A nanobody against a Cytophagales thioesterase

The surface in question, on a thioesterase from Cytophagales, consists of a short stretch of strand, the loop that follows it, and a helix near the end of the chain, together with the chain's two tips. The binder is a nanobody (VHH). Nothing here has been assayed: the structures and all effects on binding come from computation.

Target sequence: MTDMVETYRGTVYPWHCDFNGHMNVMYYAGKFDEATWHFLSQKGITRVYLSEHNRGMVAAEQNMKYYKEVFAGDLVFVRTELLELKPKAIIFRHLMFNAETNELVAEGRMVGIHLDMKSRKAVPFPDSLLAQLTQP

Starting binder: QVQLVESGGGLVRPGGSLRLSCAASGSISDFFLMGWYRQAPGKQRELVARITSDGTPDYADSVKGRFTISRDNAKNAVYLQMNSLKPEDTAVYYCNALRVVYTLEDYWGQGTQVTVSS

The predicted pose of the binder on its target:
């Protein structure tokens, strides 16, 4: 079993919230997008790697579940775990928590595709990157 | 399906040496990572050493300088040379191999006991 890692920690600001005072779903997704890049970078898919190899990571699927409302002034953090690793794809899960109560407030299942930017086709991860991706 | 069979475990005195072997039932050339893990009674299984398909090794801090991992694709085998053994190295040692054909495939051997004792 792969350990979960913290990939985001932040504050819910008033401009993240809708008319009813709770965070709009677009900002749950936004915080998960930030978590995605931190997760990928921690696993070796860095901006330097992508730039030097002319590679990209593109989202193929995002499945969101919202369990609890959060309000302006709340603190949240995200923990992320690898679910599956395929030759050309990585599947992972974000779990968002209220930092003061430790309650799970949302989760997202993400599918990222490793893309060659010239051909615009999915291509395999190199072996050295696969080794980093499977580190605990 | 690939099977991994470990050998070379046993009882050795502190300061002694052992060489573990992991024989695979098929080609290991498409495994991007192979290695050795160990588990002492009451503890979690921990990484000891691993080696990529191109032969780049990586070691746990506790064994650096004492253990050497090597990989022989022609013989479909991975080896762990263990020198300067200590009582805290006592554990069951497991061979592990990872590849991605359709999805991540994670193969484990049955384990071989290493006991370092006076």
């Amino acid at each position: 079993m792969t350990d979960m890692v913290e990939t985001y920690r932040g504050t819910v600001y008033p401009w993240h919230c809708d008319f009813n005072g709770h965070m709009n779903v677009m900002y749950y997704a936004g915080k998960f997008d930030e978590a995605t890049w931190h997760f990928l970078s921690q696993k070796g898919i860095t901006r330097v790697y992508l730039s030097e190899h002319n590679r990209g990571m593109v989202a193929a699927e995002q499945n969101m579940k919202y369990y609890k409302e959060v309000f302006a002034g709340d603190l949240v953090f995200v923990r992320t775990e690898l679910l599956e690793l395929k030759p050309k794809a990585i599947i992972f899960r974000h779990l968002m928590f209220n930092a003061e109560t430790n309650e799970l407030v949302a989760e997202g299942r993400m599918v990222g595709i490793h893309l060659d930017m010239k051909s615009r086709k999915a291509v395999p991860f190199p072996d050295s990157l696969l080794a980093q991706l499977t580190q605990p | 399906q690939v099977q991994l069979v470990e050998s070379g475990g046993g009882l050795v005195r502190p300061g002694g040496s052992l060489r573990l072997s992991c024989a695979a039932s098929g080609s290991i050339s498409d495994f991007f990572l192979m290695g050795w893990y160990r588990q002492a009674p009451g503890k979690q299984r921990e990484l000891v050493a691993r080696i990529t398909s191109d032969g780049t090794p990586d070691y746990a801090d506790s064994v650096k300088g004492r253990f050497t991992i090597s990989r022989d694709n022609a013989k479909n085998a991975v080896y762990l040379q263990m020198n300067s053994l200590k009582p805290e190295d006592t554990a069951v040692y497991y061979c592990n191999a990872l590849r991605v054909v359709y999805t991540l495939e994670d193969y484990w051997g049955q384990g071989t006991q290493v006991t370092v004792s006076s």

Numbering runs sequentially along each chain, without an antibody scheme. On the target, E84, L85 and K86 lie in the strand, P87 in the loop, and D127, L130, A131 and T134 in the helix; M1, Q135 and P136 form the tips. Every replacement is in the binder, and each variant is built on and compared with the incumbent, the best design so far. The first incumbent is the starting binder, which cannot be placed reliably on the target.

1. If T103R/D106E is tested, it should come out ahead of the starting binder. A defined complex appears, in which R103 of CDR3 lies against target E84 and forms a salt bridge with it, while E106 makes no lasting contact. Arginine has reach and charge that threonine lacks, so it is the likelier contributor, though the replacements are not separated. This variant becomes the incumbent.

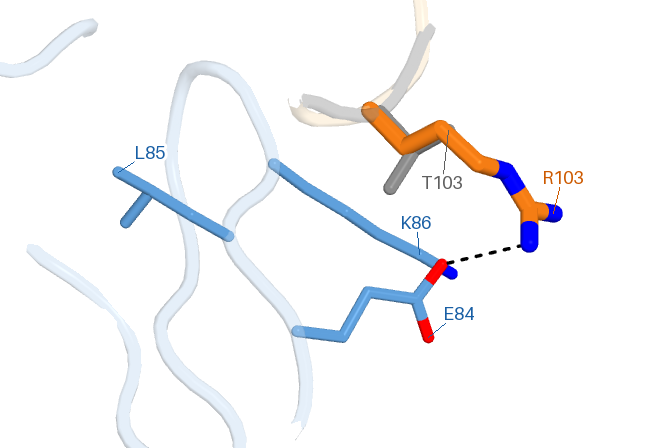
T103R beside target E84, L85 and K86, with the old side chain gray, the new one orange and target residues blue. The close-ups each come from a single predicted structure, whose polar contacts are dashed; only those that persist from model to model count as bonds in the text.

2. For this binder, D58N is predicted to be roughly binding-neutral. Neither aspartate nor asparagine at this CDR2 position holds a steady contact with the target, so removing the charge presumably costs little. The incumbent stays.

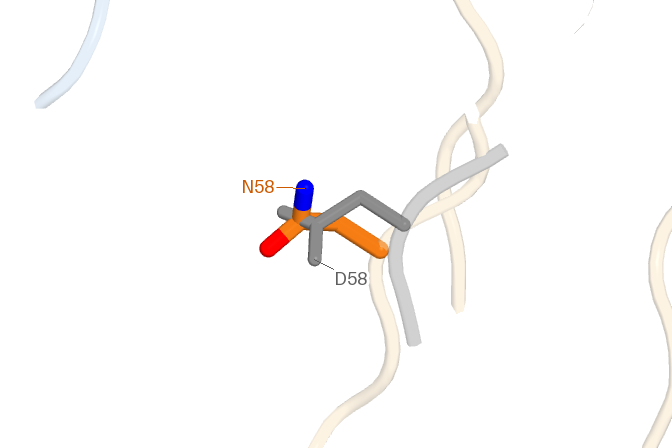
D58N, with no target residue near enough to draw.

3. F32L/Y102L makes the binder bind far worse in the prediction. In the incumbent, F32 of CDR1 rests on target D127, L130, A131 and T134, whereas Y102 of CDR3 only grazes K86 and P87. The variant has no reliable placement. Losing the broad ring against the helix is the more obvious suspect, but both aromatics go at once. The pair is dropped.

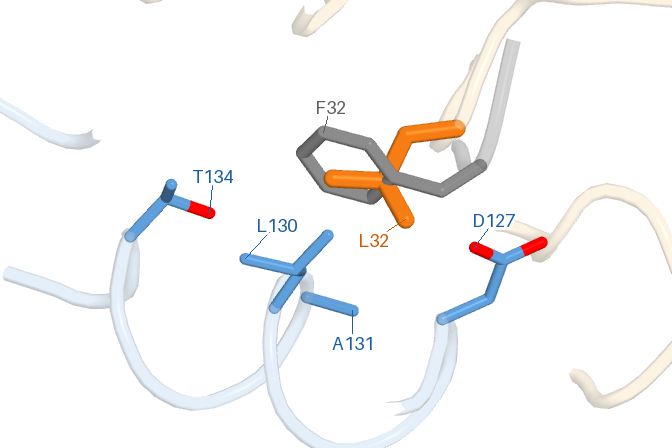
F32L with target D127, L130, A131 and T134.

4. The S53R/Y102E variant shows improved predicted binding. In CDR2, the hydrogen bond from S53 to target D127 gives way to a salt bridge from R53, a natural pairing for an acidic side chain. E102 brushes K86 and P87 much as tyrosine does, so a ring seems unnecessary there. The credit cannot be divided, and both replacements enter the incumbent.

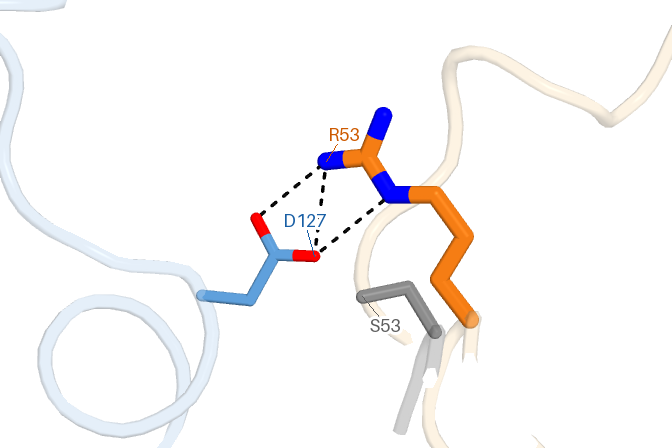
S53R with target D127.

5. V101F/L104A is expected to render the binder much less potent at binding. In the incumbent's CDR3, V101 just reaches target P87, while L104 leans on T134 and makes a backbone-to-backbone hydrogen bond with L85. The variant cannot be positioned with confidence. Alanine may leave too little side chain to support that pairing, or phenylalanine may crowd the loop. Neither is kept.

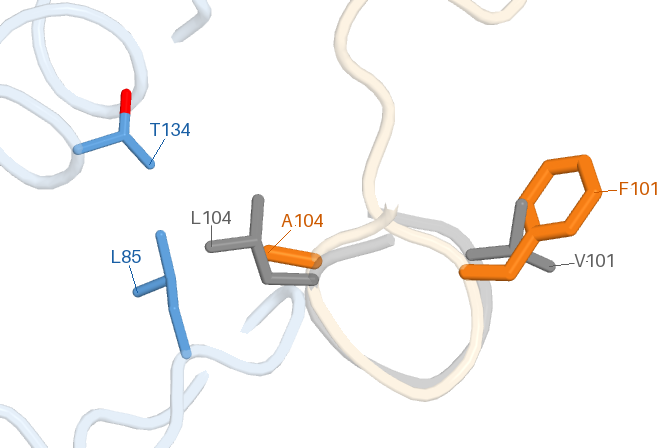
V101F/L104A with target L85 and T134.

6. If R53L/V100P is tested, it should fall far behind the incumbent. No dependable complex emerges. Leucine cannot reproduce the salt bridge from R53 to target D127, and proline constrains the CDR3 backbone just where V100 nestles among target L85, K86, P87 and L130. Either change could be responsible, and the incumbent stands.

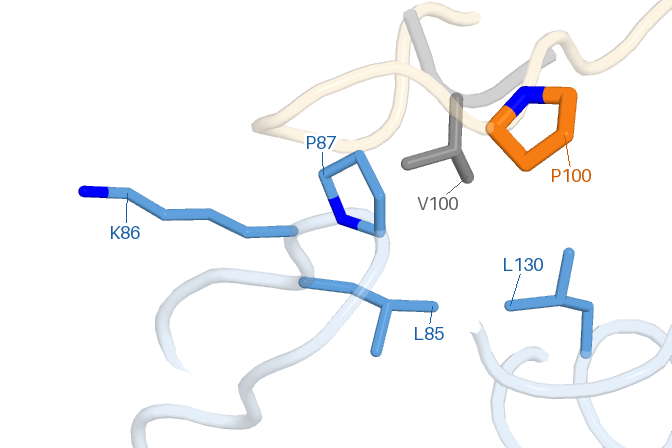
V100P with target L85, K86, P87 and L130, the variant laid onto the earlier design's pose.

7. For this binder, L98T hinders predicted binding. L98, in CDR3, touches target T134 only lightly, and the shorter, more polar threonine keeps no regular contact at all. This single replacement suggests that even a marginal contact can matter, or that leucine helps to shape the loop. L98 stays.

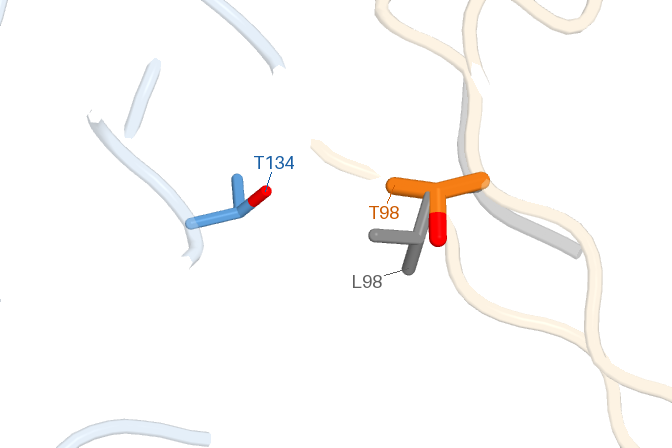
L98T with target T134.

8. F32N/V101M makes the binder bind worse, as modelled. N32 hydrogen-bonds to target D127 and still meets L130, but lacks the ring's contact with A131. M101, like valine, merely skims P87. Elsewhere, binder R50 gains hydrogen bonds to T134 and the backbone of A131, and binder T52 settles against D127. These additions evidently do not make up for what the pair costs, and it is discarded.

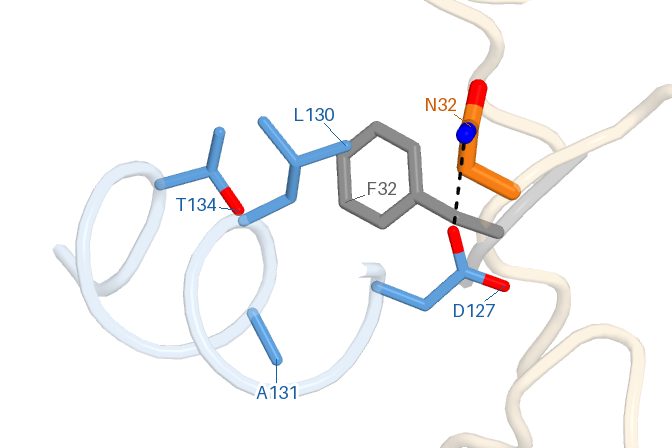
F32N with target D127, L130, A131 and T134.

9. The L33V variant shows better computed binding. Both side chains at this CDR1 position sit against target A131. With valine, framework L47 also meets target P136, and binder R50 hydrogen-bonds to T134 and the backbone of A131. The smaller residue may let the binder seat more snugly on the helix, although the same R50 bonds appear in variant 8 and so do not guarantee a gain. L33V joins the incumbent.

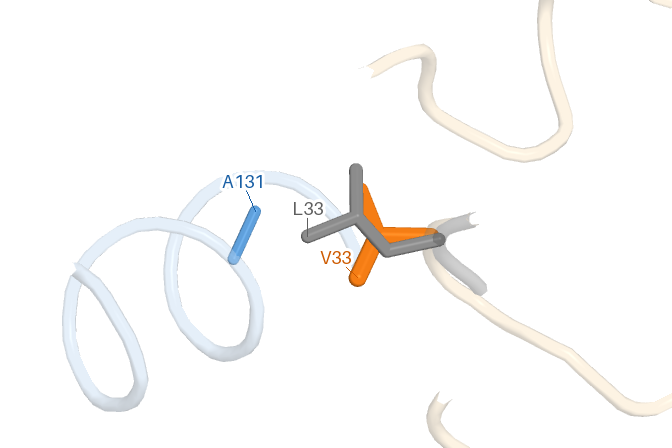
L33V with target A131.

10. L98K/L104S is predicted to render the binder far less potent. K98 trades leucine's contact with target T134 for a hydrogen bond to its backbone. S104 keeps the backbone bond and contact with L85 but loses leucine's hold on M1 and T134. Binder L47 also leaves P136, and R50 loses its bond to T134. The inference is that polar groups substitute poorly for nonpolar bulk here, even with the backbone pairing intact. Both leucines stay.

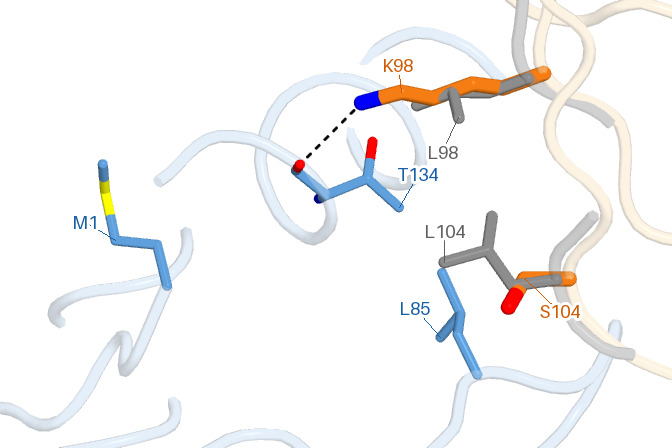
L98K/L104S with target M1, L85 and T134.

11. If E102D is tested, it should finish about level with the incumbent. Both acids make only glancing contact with target K86 and P87, so shortening the side chain while keeping its charge apparently changes little. E102 is retained.

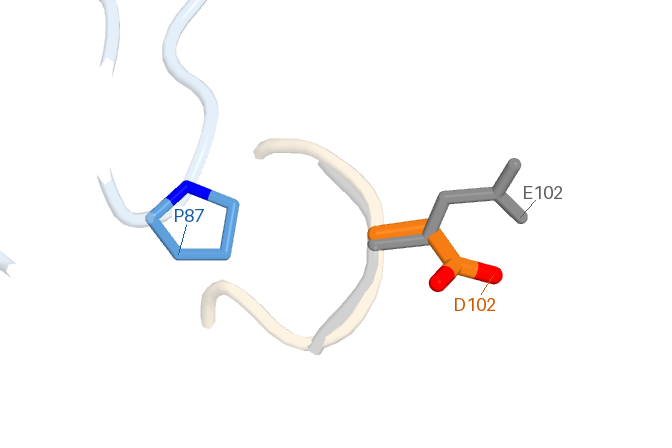
E102D with target P87.

12. For this binder, V101T/R103Y is expected to weaken binding. T101 grazes target P87 as valine does. Y103 still lies against E84 but, being uncharged, cannot form the salt bridge. That loss is the likeliest cause, though an effect of threonine is not excluded. The incumbent is unchanged.

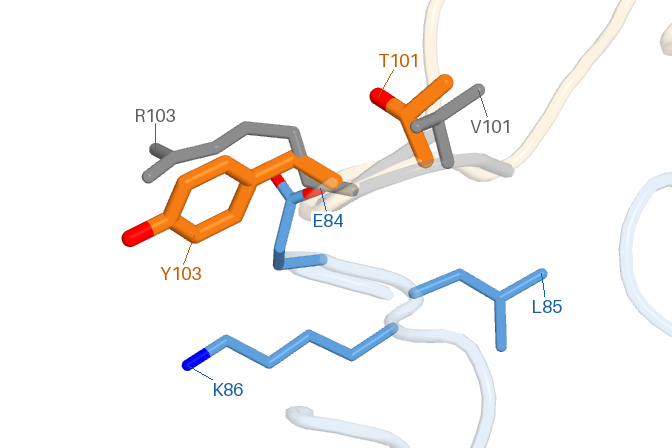
V101T/R103Y with target E84, L85 and K86.

13. F32L alone makes predicted binding far worse. Leucine touches the same target residues as phenylalanine, D127, L130 and A131, yet binder V100 loses L85 and L130, and binder L47 loses P136. The ring may therefore set how the rest of the binder sits. This fits variant 3, although the contacts leave unclear why the asparagine in variant 8 is less damaging. F32 stays.

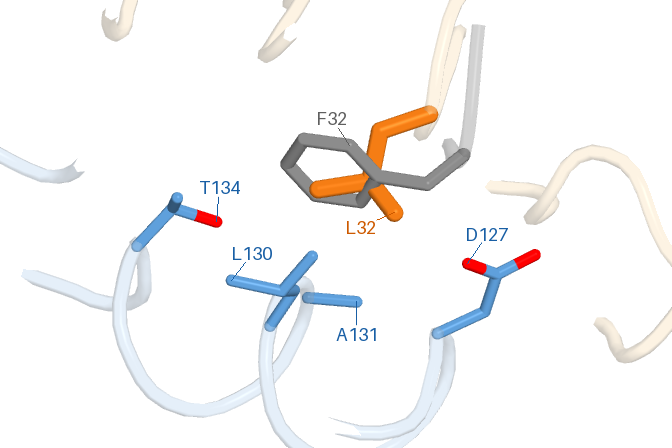
F32L with target D127, L130, A131 and T134.

14. The F32I/E102R variant shows sharply reduced predicted binding, and its placement is uncertain. Isoleucine, like leucine, offers no flat ring to target D127, L130 and A131. R102 also puts a positive charge near target K86, which could add repulsion. The effects cannot be separated, and neither replacement is adopted.

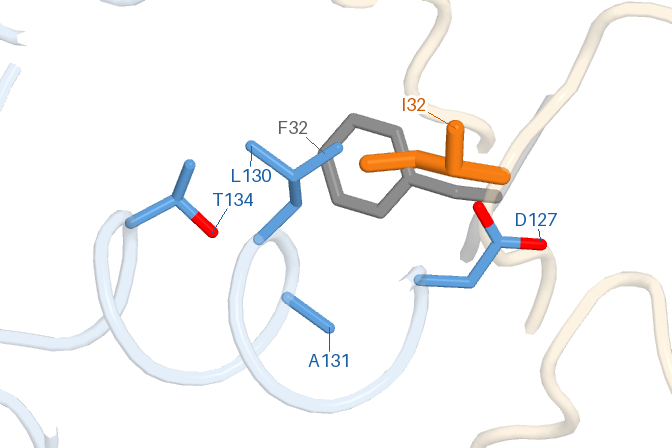
F32I with target D127, L130, A131 and T134.

15. V33Y/E102P renders the binder much less potent in the prediction, leaving no trustworthy complex. Tyrosine may be too large for the place valine occupies against target A131, consistent with valine outdoing leucine there. Proline could also distort CDR3 beside K86 and P87. The incumbent stands.

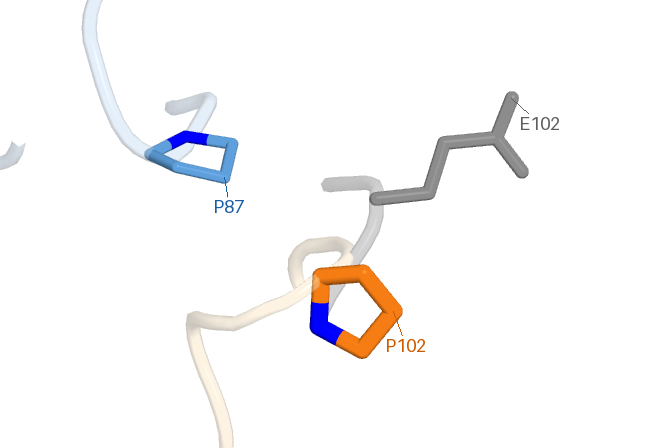
E102P with target P87, the variant laid onto the earlier design's pose.

16. If V100R/R103E is tested, it should trail the incumbent by a wide margin. Again no reliable placement is found. Arginine brings a long, charged chain into valine's largely nonpolar niche among target L85, K86, P87 and L130, while E103 turns attraction to E84 into likely repulsion. Either could suffice, and both are rejected.

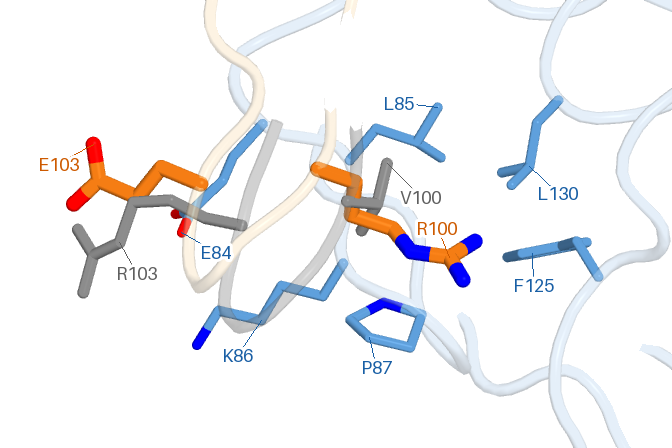
V100R/R103E with target E84, L85, K86, P87, F125 and L130.

The best design is variant 9, carrying L33V, S53R, Y102E, T103R and D106E. It is predicted to bind far better than the starting binder, with moderate confidence in the modelled interface.

Final binder: QVQLVESGGGLVRPGGSLRLSCAASGSISDFFVMGWYRQAPGKQRELVARITRDGTPDYADSVKGRFTISRDNAKNAVYLQMNSLKPEDTAVYYCNALRVVERLEEYWGQGTQVTVSS

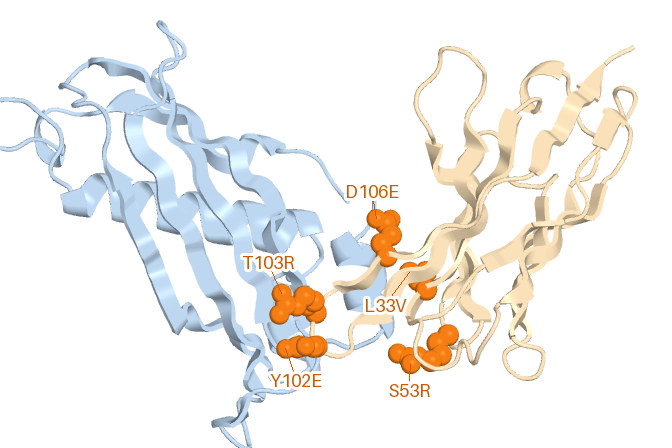
The whole final complex, with the target pale blue, the binder pale orange, and side chains that differ from the start as orange spheres.

The predictions favor a nonpolar center flanked by salt bridges. On the target's helix, they favor phenylalanine at binder position 32, the most clearly isolated requirement, with a compact valine at 33 and leucine at 98. Along the strand, they favor V100 and L104, the latter combining a backbone bond to target L85 with nonpolar contact. Arginines at binder positions 53 and 103 suit target D127 and E84. The evidence for these arginines and for V100 and L104 comes only from paired replacements.

Around this center, binder R50 hydrogen-bonds to the helix, and framework Y37 and L47 rest on target P136. Binder D58 bonds to target Q135 in the final model, although asparagine is tolerated there in an earlier design, and position 102 accepts either acid. The predictions argue against losing the ring at 32 or shortening 98 to threonine. Less certainly, they disfavor bulk at 33, small side chains at 104, charge at 100, proline at 100 or 102, and an acid facing target E84.